# A nanobody against an XRE family transcriptional regulator

The surface covered by this nanobody combines a short strand near the target's N terminus, the helix that follows it, and one face of a later helix, where small and aliphatic side chains lie among acidic ones. The target is an XRE family transcriptional regulator from an unclassified Mesorhizobium, possibly a single domain of it. All structures and changes in binding described here are computed, and none has been confirmed by measurement.

Target sequence: MQSTDIIDTVNAVLRSTRTRQRELAEFCRVTQGHVSKVLSRKVPPSAGLEADLADWLVKADSTATASGSELEEAMSRLRNAPEEHRMHILHILNNLSALV

Starting nanobody: QVQLVETGGGLVQAGGSLRLSCVASGGSSSNAPMGWFRQAPGKERDFVAGILERLQLLYYQDSVKGRFTISRDNAKNTVYLQMNSLKPEDTAVYYCKALVRDEGNPDAFYPVWGRGTLVTVSS

Folding the sequences together gives this model.
């Protein structure tokens, strides 16, 4: 598990979630210009902003969970398909897995 | 309703170690605590460390990086803070925090704080 400081972590999560700095600034109730300076390490974050960044990270993490849960739910529905469809579903899944 | 209880605080000499625990209970889910904050006398409550389970990231305030380690035991619904190489400036009340999904608006979250555990580092 990677260990970084909070600024590096926020930058990594913004990139991976494709979130714009303006959206982060709105969440933290500061200007986009201020967020930009903080994320580029031109100014240090206040204690209040650090707390907001930590909260944002948790909310971003929960969204990643929702995406993973959707796949798990889809797989569960396929596993529970009626028996008369199971061979057909397995054929489809095998074809999809070959696209790795 | 979610409740958070911190344990493990106490008095320790500089250079020593302590391990804090935060147990989450109540509510309908295992919403694990998200991280640790601390408040020294006369100062604002500062972020210390956080953990993102699904993104597989640990993150820290710069001043504690390399000395403190956050970890989680999902079976116990517990978050830990291992504090090594303690310094007098680490003296504070340490709080764990969770964001809990709002029952009335499932797209909203509200913070829940533990009651805190006092850590005193003597010089």
């Amino acid at each position: 598990m990677q260990s970084t400081d909070i600024i590096d972590t926020v930058n990594a999560v913004l990139r991976s979630t494709r979130t714009r700095q303006r959206e982060l600034a709105e969440f933290c109730r500061v200007t986009q210009g201020h967020v930009s300076k903080v994320l580029s390490r031109k100014v240090p974050p206040s204690a209040g902003l650090e707390a907001d960044l930590a909260d944002w990270l948790v909310k971003a993490d929960s969204t990643a969970t929702a995406s993973g849960s959707e796949l798990e739910e889809a797989m569960s529905r396929l596993r529970n398909a009626p028996e008369e469809h199971r061979m057909h579903i397995l054929h489809i899944l095998n074809n999809l897995s070959a696209l790795v | 309703q979610v409740q958070l209880v911190e344990t493990g605080g106490g008095l320790v000499q500089a250079g020593g170690s302590l391990r804090l625990s935060c147990v989450a209970s109540g509510g309908s889910s295992s919403n694990a605590p998200m991280g640790w904050f601390r408040q020294a006398p006369g100062k604002e409550r500062d972020f210390v460390a956080g953990i993102l389970e699904r993104l597989q990231l640990l993150y820290y305030q710069d001043s504690v990086k390399g000395r403190f380690t956050i970890s989680r035991d999902n079976a116990k619904n517990t978050v830990y803070l291992q504090m090594n190489s303690l310094k007098p400036e680490d003296t504070a009340v340490y709080y764990c925090k969770a964001l809990v999904r709002d029952e009335g608006n499932p797209d909203a979250f509200y913070p829940v704080w533990g009651r805190g555990t006092l850590v005193t580092v003597s010089s």

Residues are numbered sequentially along each chain, without an antibody numbering scheme. At the start, the binder's CDR2 and adjoining framework pair with the target's strand at Gln2, Thr4 and Ile6, while the CDR2 turn meets target Asp61. Framework residues cover target Ala47, Ala51 and Ala54, and CDR3 reaches target Asp55, Val58 and Lys59. Each variant is made from the running best, initially the starting nanobody.

1. Once L52N+L55E+L58I is in the sequence, predicted affinity is far lower. All three leucines belong to CDR2: Leu52 rests on target Leu57, Val58 and Asp61, Leu55 on Val13, Asp61 and Ala64, and Leu58 on Met1 and Ser3. The variant has no reliable modelled pose. Two nonpolar contacts become polar, and the new glutamate could repel target Asp61, but the substitutions cannot be judged separately.

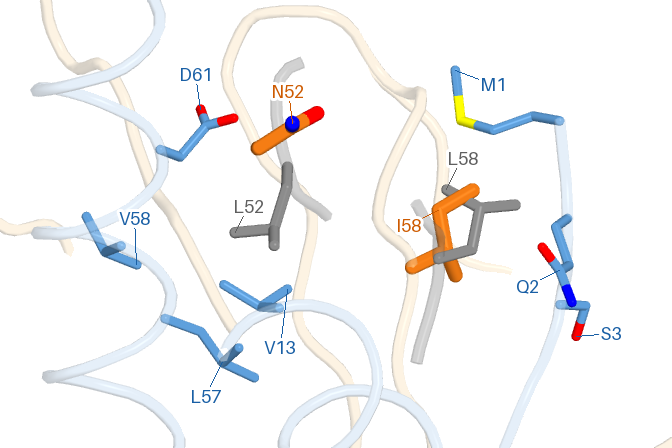
L52N and L58I laid onto the earlier pose near target Met1, Leu57, Val58 and Asp61, with old side chains gray, new ones orange and target residues blue. Dashes in these pictures mark polar contacts in a single prediction; the discussion ignores those that don't recur across predictions.

2. Against the target, the L57E+Y59F variant is predicted to perform far worse than the running best. In CDR2, Leu57 lies against target Thr9, and Tyr59 contacts target Ile6, Thr9, Ala54 and Leu57. No dependable complex emerges. A carboxylate beside this largely nonpolar patch may be costly, as may the loss of the tyrosine hydroxyl.

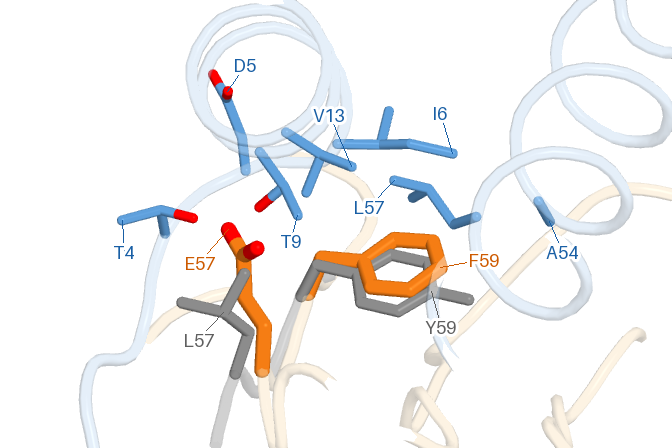
L57E and Y59F laid onto the earlier pose, with target Ile6, Thr9, Ala54 and Leu57.

3. Following A108V, the binder is expected to hold the target about as tightly as the running best. Neither alanine nor valine at this CDR3 position makes a lasting contact, so the added bulk apparently has nothing to engage. Ala108 stays.

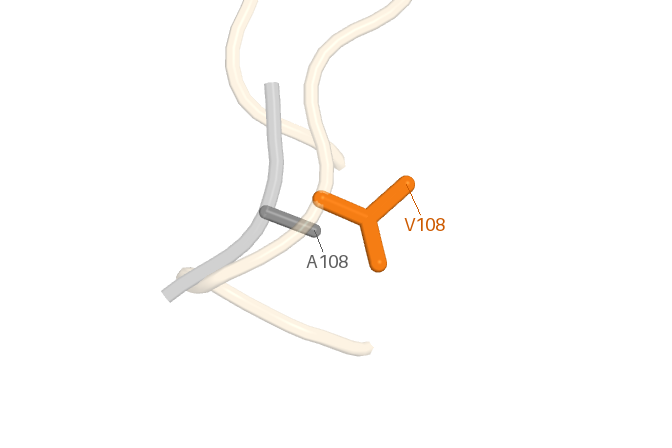
A108V, with no target residue near enough to be drawn.

4. When R54L+L99P+F109A is introduced, predicted binding declines. In CDR2, Leu54 keeps the arginine's contact and backbone hydrogen bond with target Asp61. The visible losses are in CDR3: Leu99 reaches target Asp55, Val58 and Lys59, whereas proline reaches only Val58, and Ala109 gives up the phenylalanine's contact with Lys59. Thinner coverage of the helix is a plausible cause, though the arginine may matter too.

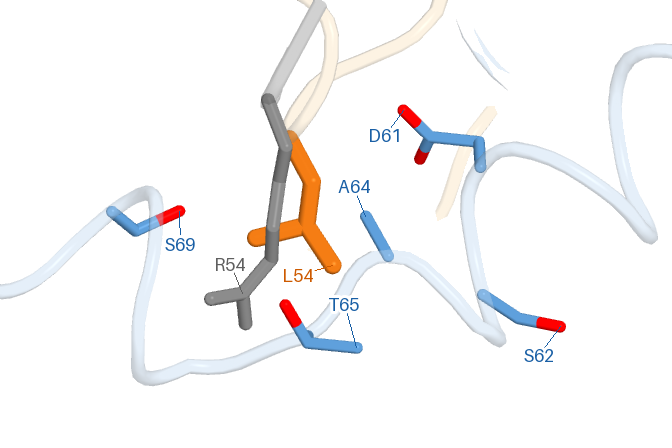
R54L beside target Asp61, Ser62, Ala64 and Thr65.

5. With Q56Y+L99H in the sequence, computed affinity is lower. Gln56 in CDR2 originally touches target Met1, and Leu99 in CDR3 lies across target Asp55, Val58 and Lys59. Histidine may be a poorer partner for the valine's methyl groups, but the variant's placement is too uncertain to show which substitution is responsible.

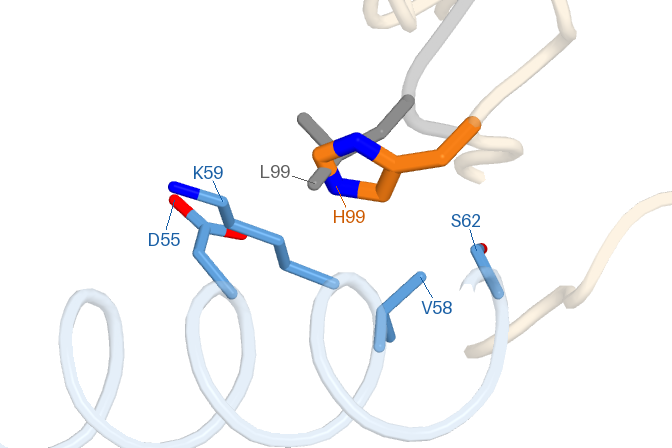
L99H with target Asp55, Val58, Lys59 and Ser62.

6. The L58P+F109N variant is predicted to perform far worse than the running best. The backbone of binder Leu58 pairs with target Gln2 and Thr4, and proline lacks the amide hydrogen that such pairing uses. Asparagine also removes the CDR3 ring that meets target Lys59. Disrupted strand pairing is a reasonable inference, although no trustworthy pose is available to check it.

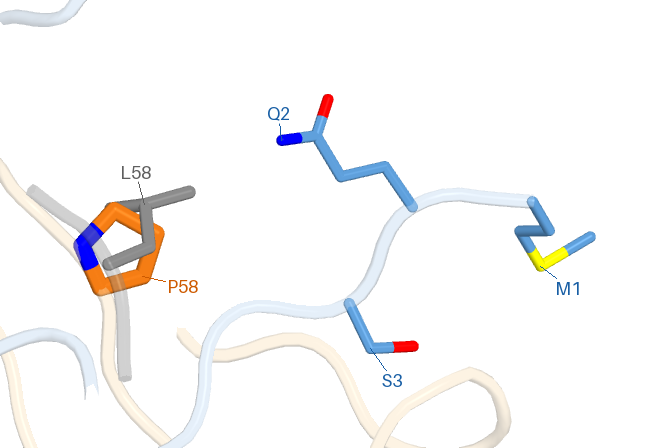
L58P next to target Met1, Gln2 and Ser3.

7. Following Q56R+L58T+L99Y, the binder is predicted to bind more tightly, and this variant becomes the running best. Thr58 retains the contact with target Met1 and the backbone pairing with Thr4, and its hydroxyl bonds to the backbone of Gln2. Threonine's branched side chain also generally suits a strand. Tyr99 still covers target Asp55 and Val58 and adds a hydrogen bond to Asp55, while Arg56 only grazes target Met1 and Glu72. Elsewhere, binder Tyr60 gains target Ser3, Leu55 loses Ala64, and Phe109 leaves Lys59. The new side-chain hydrogen bonds may explain the gain, but neither is tested alone.

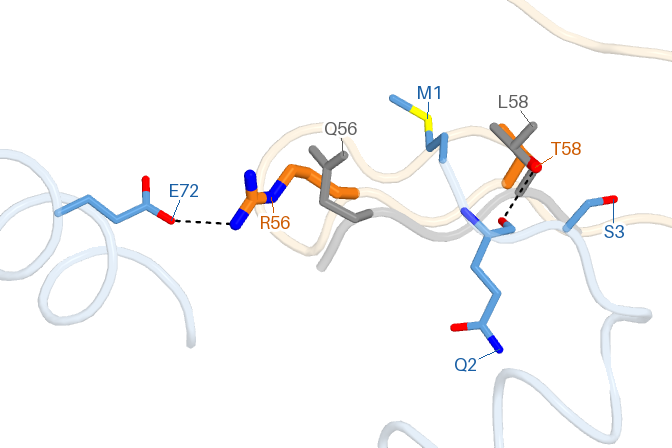
L58T and Q56R with target Met1, Gln2, Ser3 and Glu72.

8. When L55R+Y99W is introduced, modelled binding declines. The binder adopts a different pose. Arg55 leaves the leucine's site at target Val13 and Asp61 for Phe27 and Arg29, forming a salt bridge with target Asp52 but lying near the like charge of Arg29. Trp99 meets target Thr9 and Leu57 instead of Asp55 and Val58. With the whole interface moved, this says little about tryptophan at the original site.

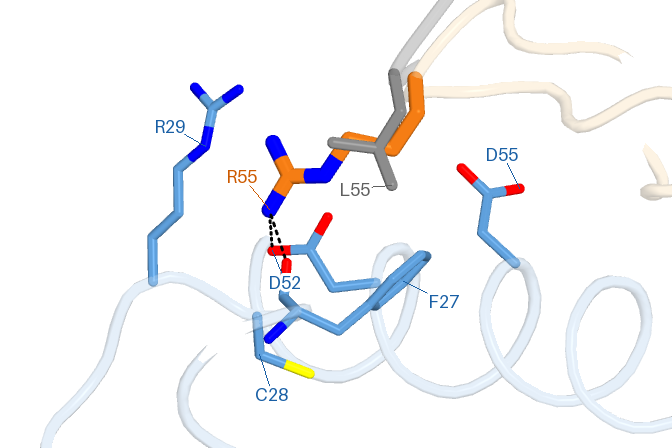
L55R with the old binder laid onto the new pose, near target Phe27, Arg29, Asp52 and Asp55.

9. Once R54Y+Y99I is in the sequence, predicted affinity is far lower, and no pose can be assigned with confidence. In the running best, Arg54 contacts target Asp61 and bonds to the backbone of Ser62, while Tyr99 bonds to target Asp55. Isoleucine cannot form that side-chain bond, and tyrosine lacks arginine's charge, so polar contacts may be lost in both loops.

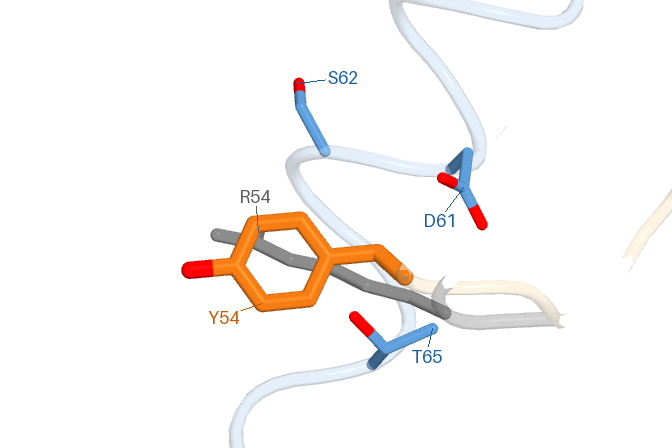
R54Y laid onto the earlier pose, with target Asp61, Ser62 and Thr65.

10. Against the target, the T58S+Y59N+F109P variant is expected to fare far worse than the running best. Serine keeps the hydroxyl of Thr58 but loses its branching. Asparagine removes the ring that spans target Ile6, Thr9, Ala54 and Leu57, and proline replaces the CDR3 phenylalanine now touching target Ser62. Emptying the Tyr59 site seems the likeliest cause, though the complex is too poorly defined to confirm it.

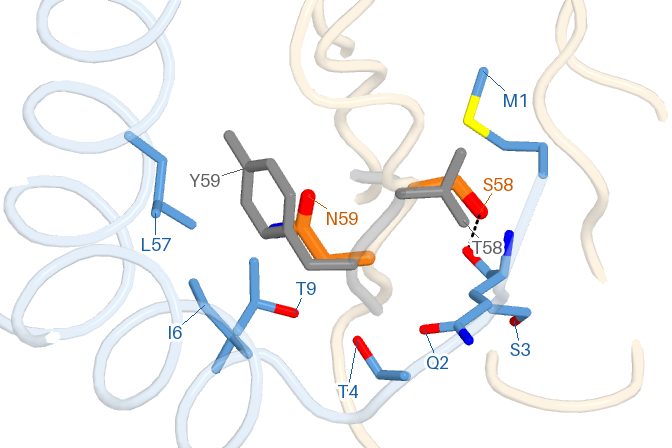
Y59N and T58S with target Met1, Gln2, Thr4, Ile6, Thr9 and Leu57.

11. Following S28D+Y99W, the binder is predicted to grip the target more tightly, and both substitutions are carried forward. Trp99 keeps the contact with target Val58 and a hydrogen bond to Asp55, and now reaches Ala54. Binder Leu55 also regains target Ala64. An indole offers a broad nonpolar face and an NH donor, which suits this mixed patch. Position 28 in CDR1 makes no persistent contact before or after, so the contacts point to tryptophan, although an indirect effect of Asp28 remains possible.

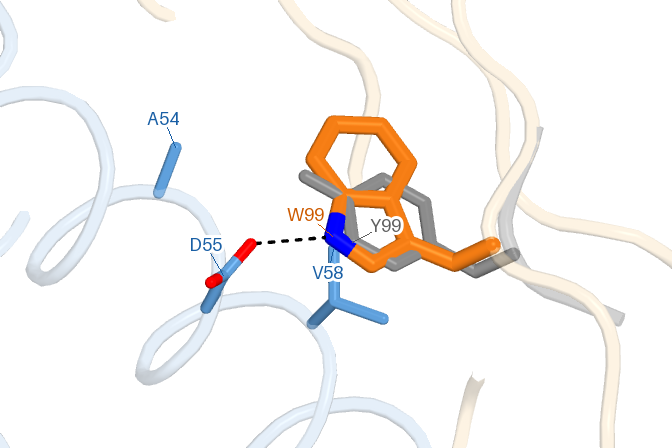
Y99W with target Ala54, Asp55 and Val58.

12. When L55R alone is introduced, predicted binding declines sharply. As in variant 8, the pose changes, and the arginine exchanges target Val13, Asp61 and Ala64 for Phe27, Arg29 and Asp52. This substitution is therefore sufficient to displace the modelled binder. The original site appears to favor a compact nonpolar side chain, despite the nearby acid.

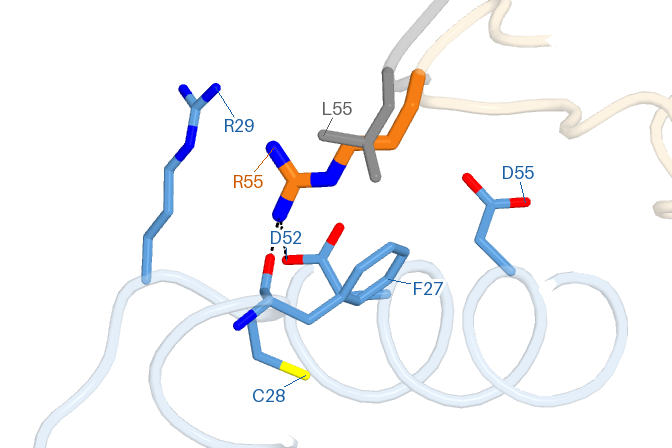
L55R with the old binder laid onto the new pose, showing target Phe27, Cys28, Arg29, Asp52 and Asp55.

13. With R56G in the sequence, computed affinity is essentially unchanged. Binder Arg56 has no stable target contact in the running best, and glycine merely brushes target Gln2. The side chain seems dispensable, which suggests that it contributes little in variant 7. Arg56 is retained.

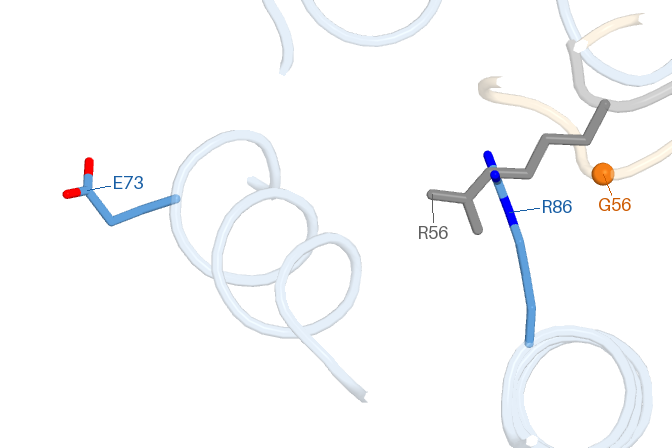
R56G with target Glu73 and Arg86.

14. The R54Y variant is predicted to perform worse than the running best. Tyrosine preserves the backbone hydrogen bond to target Asp61 and touches Thr65. However, it loses the arginine's side-chain contact with Asp61 and its bond to the backbone of target Ala64, and binder Leu55 loses Ala64 as well. Arginine probably suits this end of the helix because it can donate hydrogen bonds to exposed carbonyls.

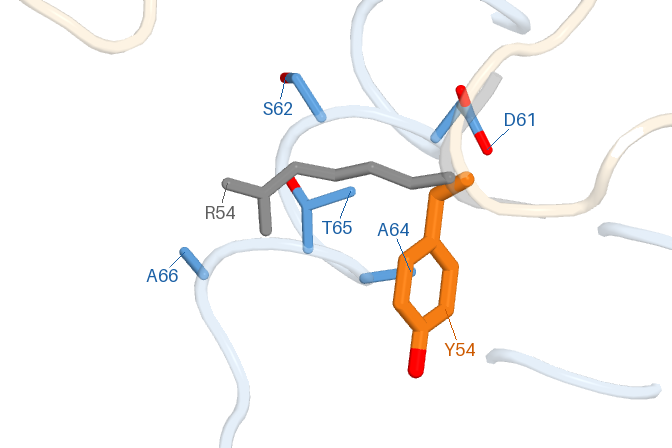
R54Y with target Asp61, Ser62, Ala64 and Thr65.

15. Following L57I, the binder is expected to bind more tightly, and the variant becomes the running best. Binder Leu57 by now only skims target Thr9 and Val13, whereas isoleucine sits firmly against Thr9. Branching closer to the backbone may improve the fit and favor the extended conformation of this part of CDR2.

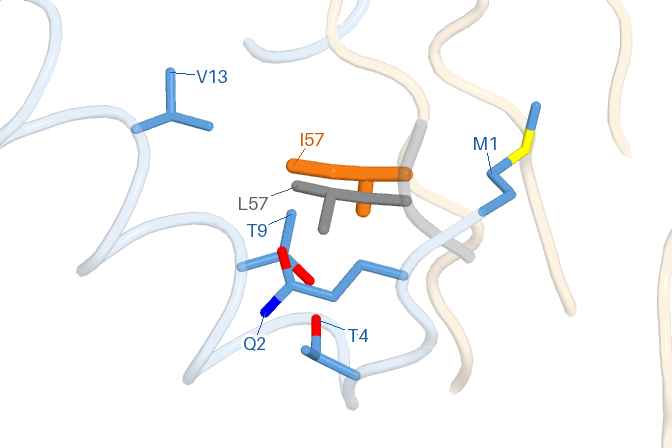
L57I with target Thr4, Thr9 and Val13.

16. When E53H+R54I+R56D is introduced, modelled binding falls steeply. His53 loses the backbone bond that glutamate makes to target Asp61. Ile54 keeps its own and touches Thr65, but cannot reproduce the arginine's bonds to target Ser62 and Ala64. Asp56 loses the backbone pairing that Arg56 now makes with target Gln2. Although binder Leu52 gains target Val58, Ile51 loses Met1 and Thr58 loses its pairing with Gln2 and Thr4. Together, the substitutions appear to loosen CDR2 from both helix and strand.

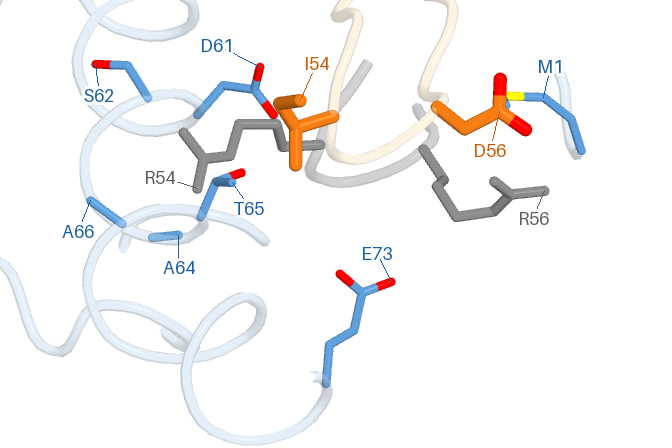
R54I and R56D with target Met1, Asp61, Ser62, Ala64 and Thr65.

17. Once L55W is in the sequence, predicted affinity is far lower. Leucine fits among target Val13, Asp61 and Ala64 and bonds to Asp61 through its backbone, while tryptophan makes only glancing contact with Ser16 and Asp61. Binder Ile51 and Thr58 lose target Met1, and Arg56 loses Gln2. New contacts from framework Lys65 and Gly66 to target Ser3 do not compensate. The indole is probably too large, so size seems to matter here as well as polarity.

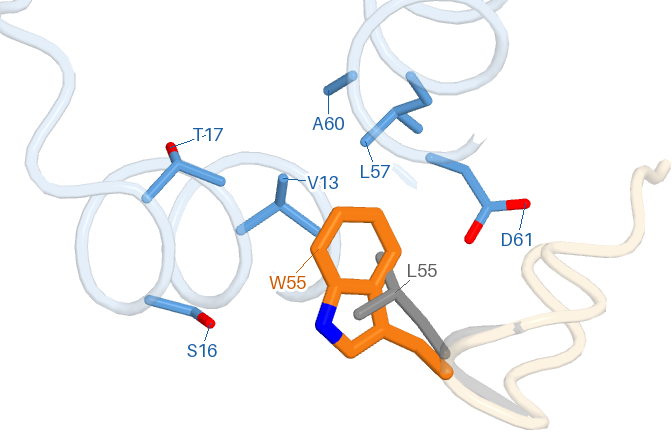
L55W with the old binder laid onto the new pose, near target Val13, Ser16, Leu57 and Asp61.

18. Against the target, the I51W+L52K+T58L variant is predicted to perform far worse than the running best, and its binding mode is unresolved. Tryptophan enlarges a side chain touching target Met1, lysine brings charge to the contact with target Leu57, and leucine removes the hydroxyl bonded to target Gln2. Since the starting design accommodates Leu58, the other two substitutions are the stronger suspects.

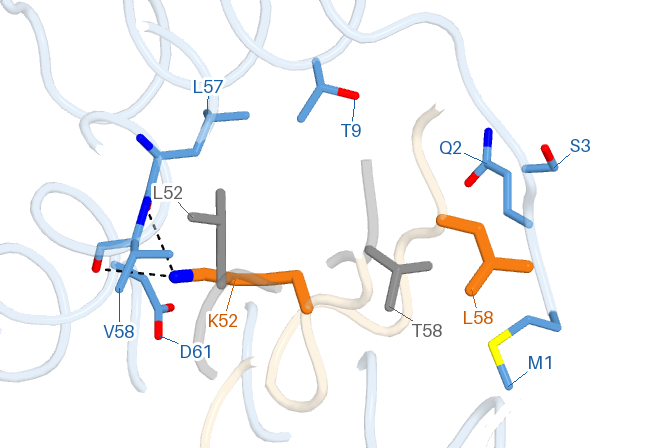
L52K and T58L with target Met1, Gln2, Leu57, Val58 and Asp61.

19. Following D107G, the binder is expected to bind about as tightly as the running best. Both residues at this CDR3 position make only marginal contact with target Lys59, so the aspartate's charge appears to add little. Asp107 stays.

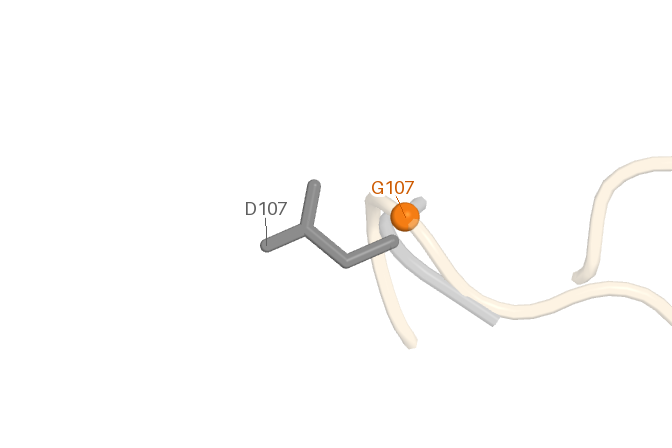
D107G, with no target residue close enough to be shown.

The best design overall is variant 15, which carries S28D+Q56R+L57I+L58T+L99W relative to the start. It is predicted to bind far better than the starting nanobody, with a confidently modelled interface.

Final nanobody: QVQLVETGGGLVQAGGSLRLSCVASGGDSSNAPMGWFRQAPGKERDFVAGILERLRITYYQDSVKGRFTISRDNAKNTVYLQMNSLKPEDTAVYYCKAWVRDEGNPDAFYPVWGRGTLVTVSS

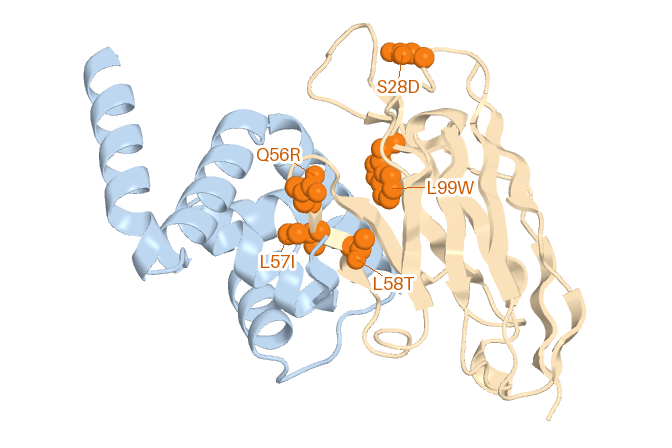
The final complex, with the target pale blue, the binder pale orange and the side chains that differ from the start as orange spheres.

The predictions favor a binder that holds the target's strand and helical face together, chiefly through CDR2. Along the strand, they favor intact backbone pairing from binder positions 56, 58 and 60, with threonine at 58, isoleucine at 57 against target Thr9, and Tyr59 over the patch around target Ile6 and Leu57. Around target Asp61, they favor backbone bonds from binder positions 53 to 55, arginine at 54, and leucine at 52 and 55. In CDR3, position 99 does best with an aromatic hydrogen-bond donor that covers target Val58 and reaches Asp55, alongside the salt bridge from binder Lys97. Framework Phe37 and Phe47 complete the nonpolar cover, although they are never varied.

The clearest things to avoid are arginine or tryptophan at binder position 55 and tyrosine at 54. Proline in the paired strand, charge at 52 or 57, and a small polar residue at 59 are also disfavored, but only on the evidence of combined substitutions. The single changes tried at 56, 107 and 108 make little predicted difference.